The target is a Dabb family protein from Acidobacteriota.

Target sequence: MIRHIVLFKFNSNVTEAERAAVVAGFKAMPAAIAEIRDLEAGLNVVASPRAYDLALIVTFANRQDLERYVTHPAHLPAAQRGIDACAHIVSVDYETMH

Starting nanobody, numbered sequentially along the chain: QVQLQESGGGLVQPGGSLRLSCTASESLDNLLTMGWYRQISGKERELVARILFFFGLTDYSDSVKGRFTITRDNTKNTVYLQMNSLKRGDTAVYYCNAKLNDREVSEDIWGQGTQVTVSS

Backbone model:
């Protein structure tokens, strides 16, 4: 399995409604993208200097399915909304048995 | 401070082609997006094409899809806009744009603008 984790830092002017729309956009992807084995998206609830604002966690069977996800047409609307709302984005991709 | 160096543009007949280029003063790995917006005379600036580096996606406006192609060369910190099948309606000033991937700064960076004129 490949686990894809993305952390987002929102722009300071992004409203709660816009944040919710970003989360909803990511949560809608599994219905259209068969390569997604599991998906979780959540807003941060603990204030900290180290905290990001949103986590996206996606699980794929293998690296090939991750690559197909990256270029999938249904990924673009969610990616556009995320990129427009955020100042900083980081990620990690790692192998897992689950 | 990231700076953008634009080149290309000019006068071309309908159906012709042009290639724009834009070079960033630092690695494309430090950017969220890079691409072009255009300003048609009397209108607001609009997206033409951009690369979403983090997501590995390209984003085209409907008016240019299938005719324009954005590509990148990471070794030169450069993006290219290949503009084919140009129409009179494509006449505009084309601005290179980049967005930093930075925890503290969320400002867009703009090039000086490049005139593209499609006229017979």
């Amino acid at each position: 399995m490949i686990r894809h984790i993305v952390l987002f830092k929102f722009n300071s002017n992004v409203t709660e409604a816009e944040r919710a729309a970003v989360v909803a956009g990511f949560k809608a992807m599994p219905a259209a993208i068969a390569e997604i084995r599991d998906l979780e998206a959540g807003l941060n609830v603990v204030a900290s200097p180290r905290a990001y604002d949103l986590a996206l966690i996606v699980t794929f069977a293998n690296r090939q399915d991750l690559e197909r996800y990256v270029t999938h047409p249904a990924h673009l609307p969610a990616a556009q909304r995320g990129i427009d709302a955020c100042a900083h984005i980081v990620s990690v991709d790692y192998e897992t048995m689950h | 401070q990231v700076q953008l160096q634009e080149s290309g543009g000019g006068l071309v007949q309908p159906g012709g082609s042009l290639r724009l280029s834009c070079t960033a003063s630092e690695s494309l790995d430090n950017l969220l997006t890079m691409g072009w917006y255009r300003q048609i005379s009397g209108k607001e600036r609009e997206l033409v094409a951009r690369i979403l580096f983090f997501f590995g996606l390209t984003d085209y406006s409907d008016s240019v899809k299938g005719r324009f192609t954005i590509t990148r060369d990471n070794t030169k910190n450069t993006v290219y806009l290949q503009m084919n099948s140009l129409k009179r309606g494509d006449t505009a000033v084309y601005y290179c744009n980049a967005k930093l991937n930075d925890r503290e700064v969320s400002e867009d960076i703009w090039g000086q603008g490049t005139q593209v004129t499609v006229s017979s």

Every structure here comes from a model, and every effect on binding is predicted from those structures rather than measured.

## Variant 1: D102G

The D102G variant should bind the target more tightly than the starting nanobody. We are in CDR3, where D102 makes a backbone-to-backbone hydrogen bond with target A87, a strand residue. That bond needs no side chain, and glycine keeps it.

Now look at the neighbors. Binder R103 also pairs with the A87 backbone, and binder E104 reaches target N11 and S12, although a few contacts elsewhere drop away. Glycine's flexibility may let the loop settle against the target. We carry D102G forward as the current lead.

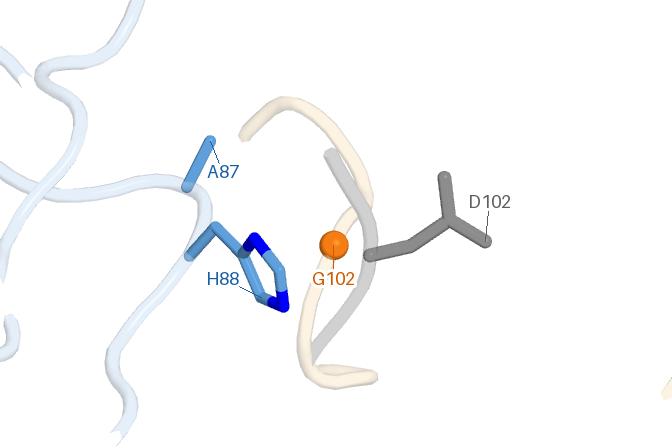
D102G near target A87 and H88, with the old side chain in gray, the new one in orange and target residues in blue. Here and below, any dashes link polar atoms that lie close in one sampled model; the text counts only contacts that most of the models share.

## Variant 2: L57Y/D59Y/G102N/R103M

With L57Y/D59Y/G102N/R103M in place, predicted binding falls sharply. In the current lead, CDR2's L57 rests against target T71, H75 and L76, and its D59 hydrogen-bonds to target Q80. Binder positions 102 and 103 pair with the A87 backbone.

The variant yields no reliable pose, so we have no new contacts to read. The tyrosines might crowd the helical surface, but we cannot single out any mutation. We keep the current lead.

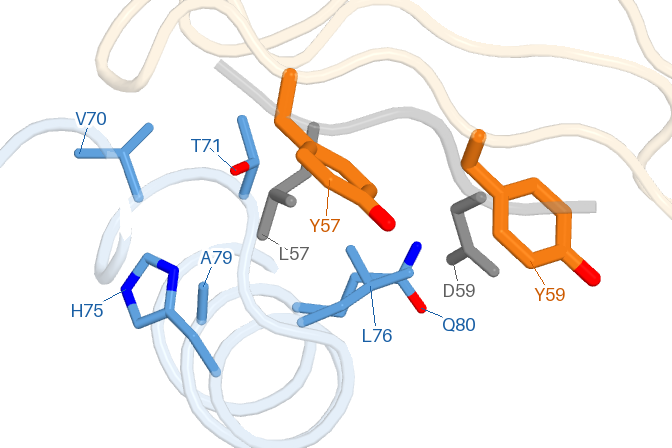
L57Y and D59Y beside target V70, T71, H75, L76, A79 and Q80.

## Variant 3: L32N

Under L32N, predicted affinity goes down steeply. L32, in CDR1, lies against target I83 and I89, bridging a helix and a strand. Asparagine still touches I83 but loses I89, and CDR3 gives up backbone bonds to target C86 and A87.

This is a single mutation, so the lesson is cleaner. A polar amide is probably a poor substitute for leucine between two isoleucines. L32 stays.

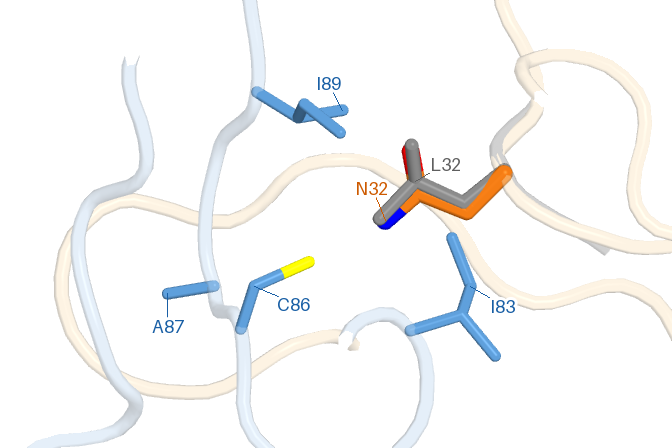
L32N among target I83, C86, A87 and I89.

## Variant 4: R50L

For R50L, the computed call on binding is strongly unfavorable. R50, in CDR2, forms a salt bridge with target D84. Leucine is shorter and uncharged, and it only grazes target Q80. Binder D59 also loses its hydrogen bond to Q80.

I read this as a polar patch that needs polar partners, with the arginine perhaps helping to hold its neighbors in position. R50 stays.

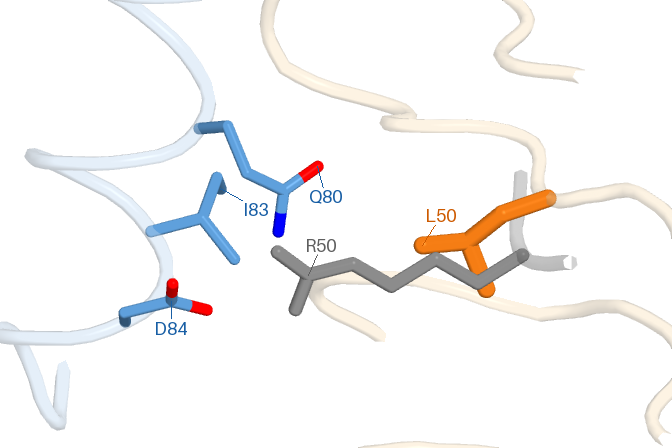
R50L near target Q80, I83 and D84.

## Variant 5: N101Q/E104K/V105D/S106A

The mutations are N101Q/E104K/V105D/S106A, and predicted binding improves on the current lead. All four are in CDR3. Q101 does what asparagine did, lying against target H88 and hydrogen-bonding to the I89 backbone. K104 gives up the glutamate's bonds to target S12 and makes only glancing contact.

D105 takes over that job, bonding to S12 and its backbone while staying against target N11. Binder A106 picks up a backbone bond to N11, which valine 105 made before. A short carboxylate suits the hydrogen-bond donors of this loop, though we cannot divide the credit. All four mutations join the current lead.

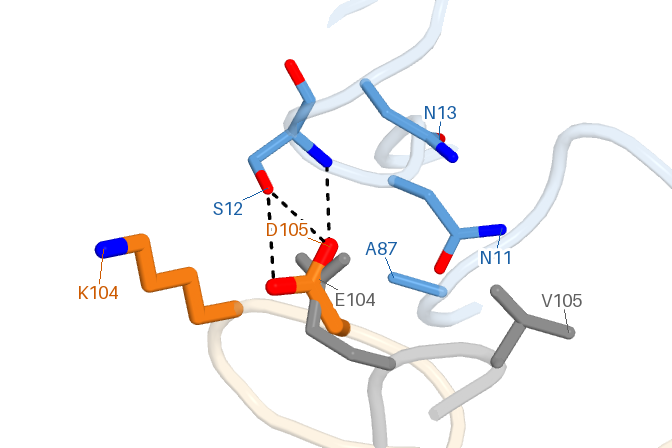
E104K and V105D near target N11, S12, N13 and A87, with the old binder laid onto the new pose.

## Variant 6: F54L/Q101Y/G102I/K104D

After F54L/Q101Y/G102I/K104D, the modelled interface is plausibly far less stable. In the current lead, CDR2's F54 covers target V6, I89 and S91, while binder Q101 and G102 follow the strand from A87 to I89. Binder K104 contributes little contact.

No dependable pose emerges. Tyrosine and a branched isoleucine could disturb the backbone pairing, but that is only a guess. We take none of these forward.

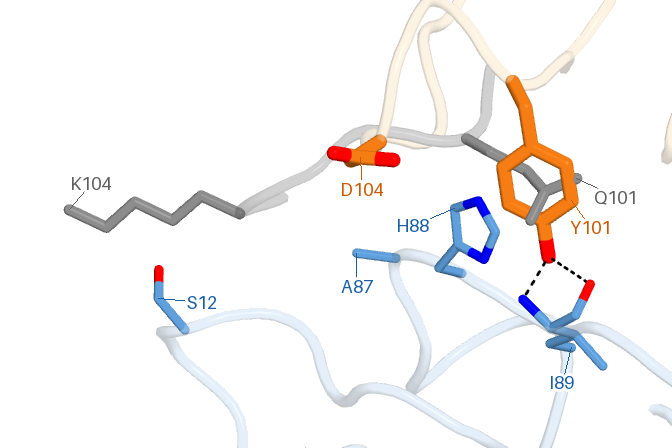
Q101Y and K104D near target S12, A87, H88 and I89.

## Variant 7: L57F

The L57F variant should bind less tightly than the current lead. Phenylalanine keeps the leucine's contacts with target T71, H75 and L76, and adds A79. Meanwhile binder D59 no longer lies against target Q80.

Notice that touching more of the target does not guarantee a better prediction. The ring may fit this helical surface awkwardly, although the contacts don't settle the reason. We keep L57.

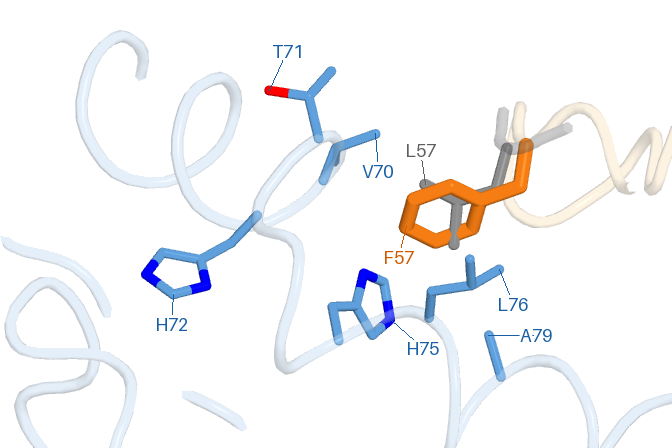
L57F beside target V70, T71, H72, H75, L76 and A79.

## Variant 8: Q101N/D105A

With Q101N/D105A in place, predicted binding drops a long way. Asparagine at 101 preserves the glutamine's contacts and even adds a hydrogen bond to target H88. Alanine at 105 still touches target N11, but the bonds to S12 are gone.

That makes the missing aspartate the likelier cause, though neither mutation is tested alone. The current lead stands.

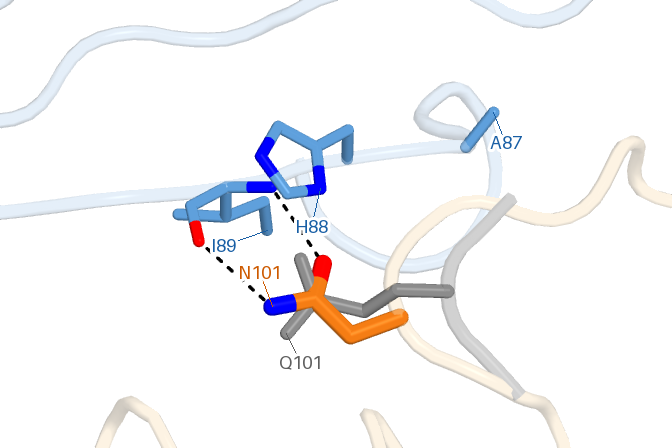
Q101N alongside target A87, H88 and I89.

## Variant 9: L32P/L52I/D59S/D105Q

Under L32P/L52I/D59S/D105Q, expected affinity goes down markedly. P32 keeps target I83 but loses C86. In CDR2, I52 stays on target I83 and trades A79 for Q80, while S59 keeps the hydrogen bond to Q80 without packing against it. Q105 touches target N11 but lacks the aspartate's bonds to S12.

Binder F54 also slips off target V6 and S91. Several modest losses may be adding up, and we leave this set behind.

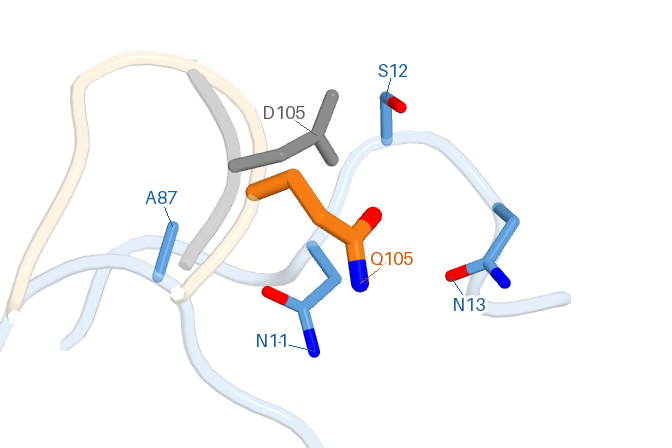
D105Q near target N11, S12, N13 and A87.

## Variant 10: L52R/D59F

The predicted verdict on L52R/D59F is heavily unfavorable for binding. L52 sits against target A79 and I83. Arginine loses A79 but gains a hydrogen bond to target Q80 and a salt bridge with D84, which sounds attractive.

However, F59 makes no lasting contact where aspartate held Q80, and binder L32 and T33 both come away from target I83. The new polar bonds apparently cannot pay for those losses. We keep the current lead.

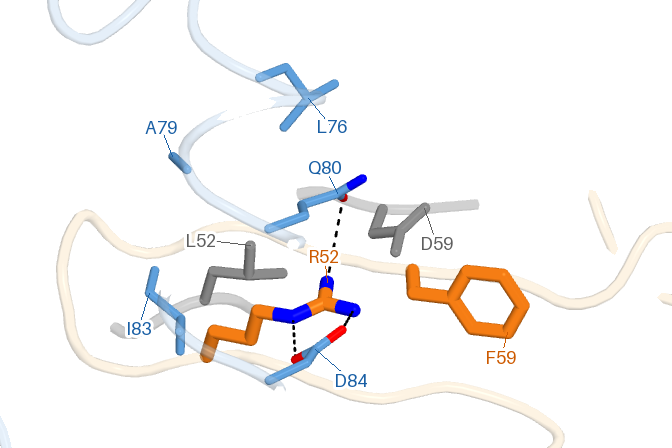
L52R and D59F beside target L76, A79, Q80, I83 and D84.

## Variant 11: L52N/K104R

Next is L52N/K104R, and computed binding is much weaker than for the current lead. R104 only brushes the target, just as lysine does. N52 keeps target I83 but loses A79. Around it, binder T33 leaves I83, and binder F55 leaves target F8 and I89.

My suspicion falls on position 52, where a polar group may loosen the hydrophobic cluster, though the pair is not separated. Neither mutation is kept.

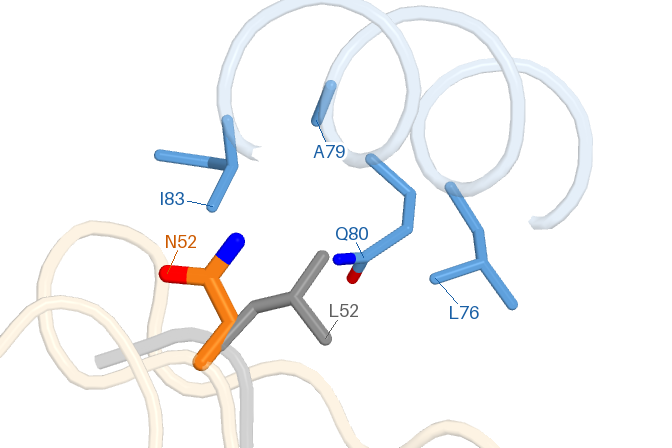
L52N near target L76, A79, Q80 and I83.

## Variant 12: L32Y/R50H/F55M/G102Y

The predicted interface after L32Y/R50H/F55M/G102Y is plausibly much less stable. Consider what these positions do in the current lead. L32 touches target I83 and C86, R50 pairs with D84, and G102 bonds to A87. F55, in CDR2, nestles among target F8, H75, A79, I83 and I89.

All of those sites change together, and no trustworthy pose results, so we cannot assign blame. The current lead remains.

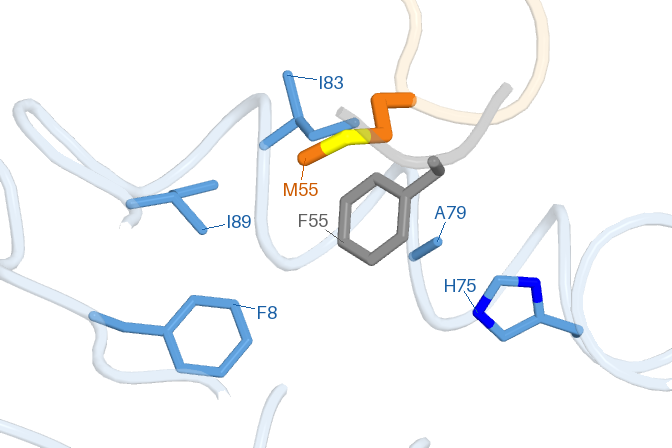
F55M among target F8, H75, A79, I83 and I89.

## Variant 13: L32H/D105I

The L32H/D105I variant should bind far less tightly than the current lead. H32 keeps target I83, adds H88 and I89, and hydrogen-bonds to the C86 backbone. I105 stays against target N11, but its hydrocarbon side chain cannot replace the bonds to S12.

Losing those bonds could explain the result, as could placing a polar ring between isoleucines. We keep L32 and D105.

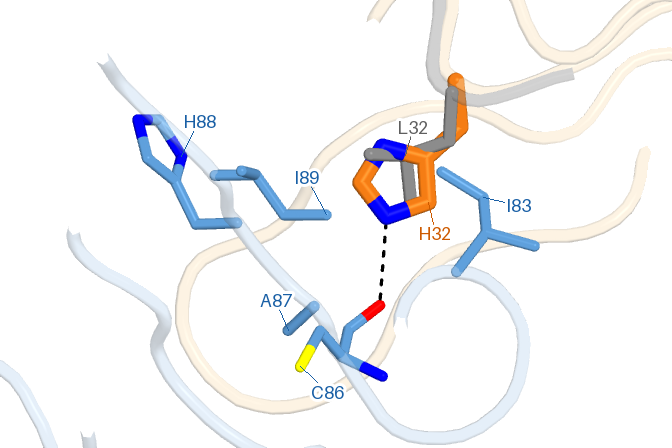
L32H among target I83, C86, A87, H88 and I89.

## Variant 14: L32F/L57F

With L32F/L57F in place, modelled binding falls steeply. F32 stays on target I83 and swaps C86 for I89. F57 adds target V70 and A79 to the leucine's contacts. Meanwhile binder L52 loses A79, and binder F55 loses target F8.

L57F alone gives a milder predicted decline, so L32F appears to add a cost. The larger rings may displace their neighbors. Both leucines stay.

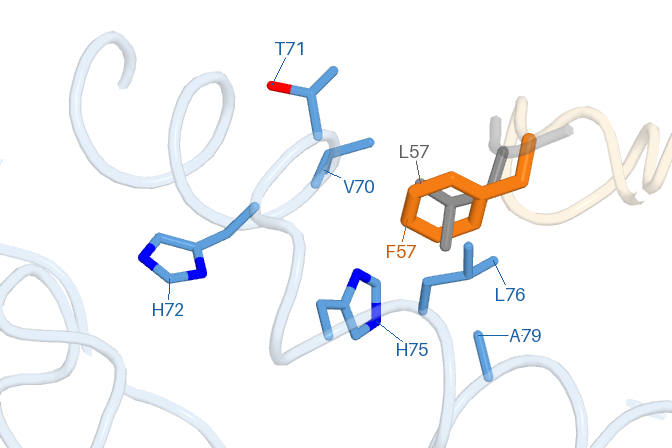
L57F beside target V70, T71, H72, H75, L76 and A79.

## Variant 15: K104F

Under K104F, predicted affinity holds about steady. The lysine only skims target F10, N11, S12 and A87. With phenylalanine, position 104 makes a backbone-to-backbone bond with S12, but the ring finds no steady partner.

Exchanging a charge for an aromatic with so little effect suggests that this side chain matters little here. The current lead keeps K104.

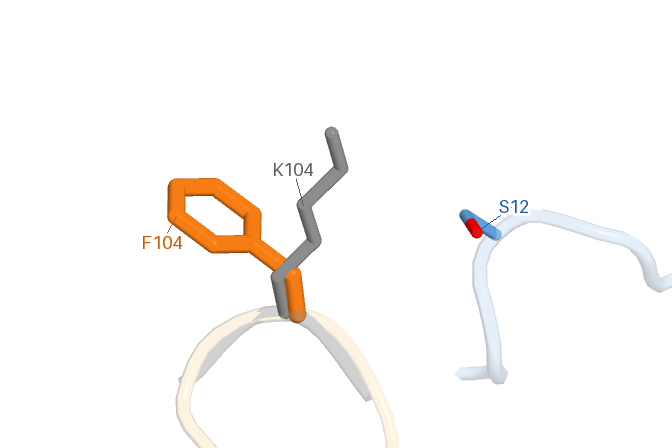
K104F next to target S12.

## Variant 16: F54V/T58E

For F54V/T58E, the computed call on binding is favorable. Both positions are in CDR2. Valine keeps target I89 but gives up the phenylalanine's contacts with V6 and S91. E58, like the threonine before it, scarcely reaches target L76.

The interesting change is next door, where binder F55 now also touches target F26. Binder L32 shifts from C86 to I89 as well. A smaller residue at 54 may let F55 seat more deeply, but we cannot exclude a contribution from E58. Both mutations enter the current lead.

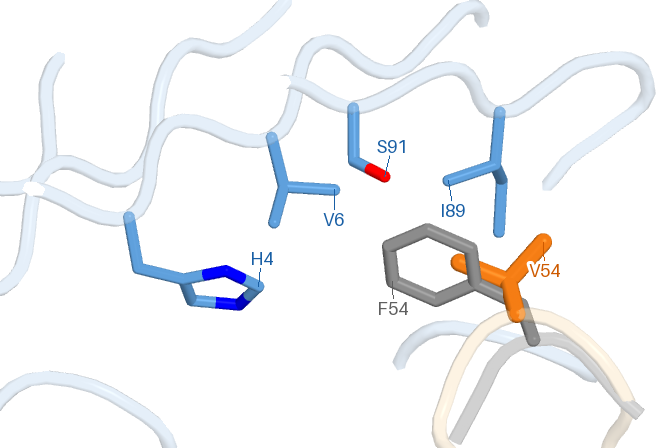
F54V near target H4, V6, I89 and S91.

## Variant 17: T33L/R50H/F55W/G102W

With the mutations T33L/R50H/F55W/G102W, predicted binding is greatly weakened. In CDR1, L33 only grazes target I83, which threonine rests against. H50 loses the salt bridge to target D84. W55 gains target V70 and a hydrogen bond to H4, but loses F26 and I89. W102 keeps the backbone bond to target A87.

Binder D59 also loses its hydrogen bond to Q80. The missing salt bridge echoes R50L, and tryptophan may fit the pocket poorly, but the effects are entangled. We keep the current lead.

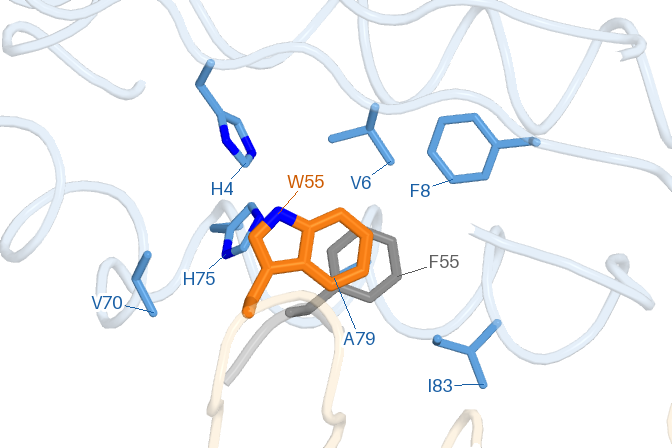
F55W among target H4, V6, F8, V70, H75, A79 and I83.

## What this target wants

The best design overall is variant 16, carrying F54V/T58E/N101Q/D102G/E104K/V105D/S106A. It is predicted to bind far better than the starting nanobody, and its modelled interface is a confident one.

Final sequence: QVQLQESGGGLVQPGGSLRLSCTASESLDNLLTMGWYRQISGKERELVARILFVFGLEDYSDSVKGRFTITRDNTKNTVYLQMNSLKRGDTAVYYCNAKLQGRKDAEDIWGQGTQVTVSS

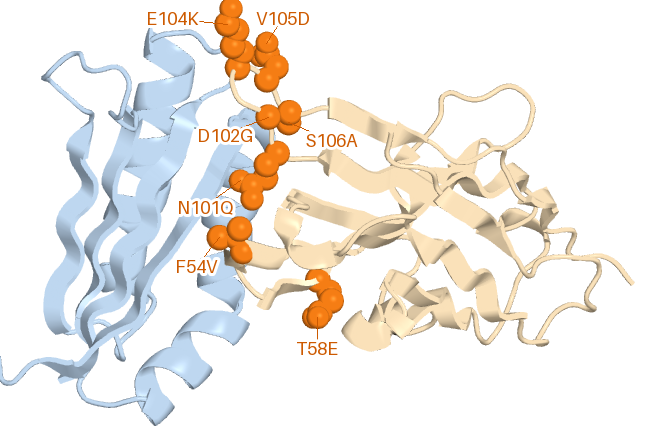
The final complex, with the target in pale blue, the binder in pale orange and side chains that differ from the start as orange spheres.

So what do the predictions favor? At the center, they favor binder F55 among target F8, F26, H75, A79, I83 and I89. Around it go moderately sized residues: leucines at binder positions 32, 52 and 57, threonine at 33 against target I83, and valine at 54 against target I89. Beside that cluster, they favor a positive charge at binder 50 for target D84, and a hydrogen-bond acceptor such as D59 for target Q80.

In CDR3, the predictions favor backbone pairing, with Q101 bonding to target I89, a flexible G102 to A87, and A106 to N11. Binder D105 supplies a short polar side chain for target S12, while position 104 looks tolerant.

The predictions argue against removing the salt bridge, making position 32 polar, or enlarging the leucines at 32 and 57 to phenylalanine. Less certainly, since those mutations come in groups, they discourage polar residues at 52 and giving up the bonds to S12. Extra contacts are poor evidence of progress when the neighboring residues lose theirs.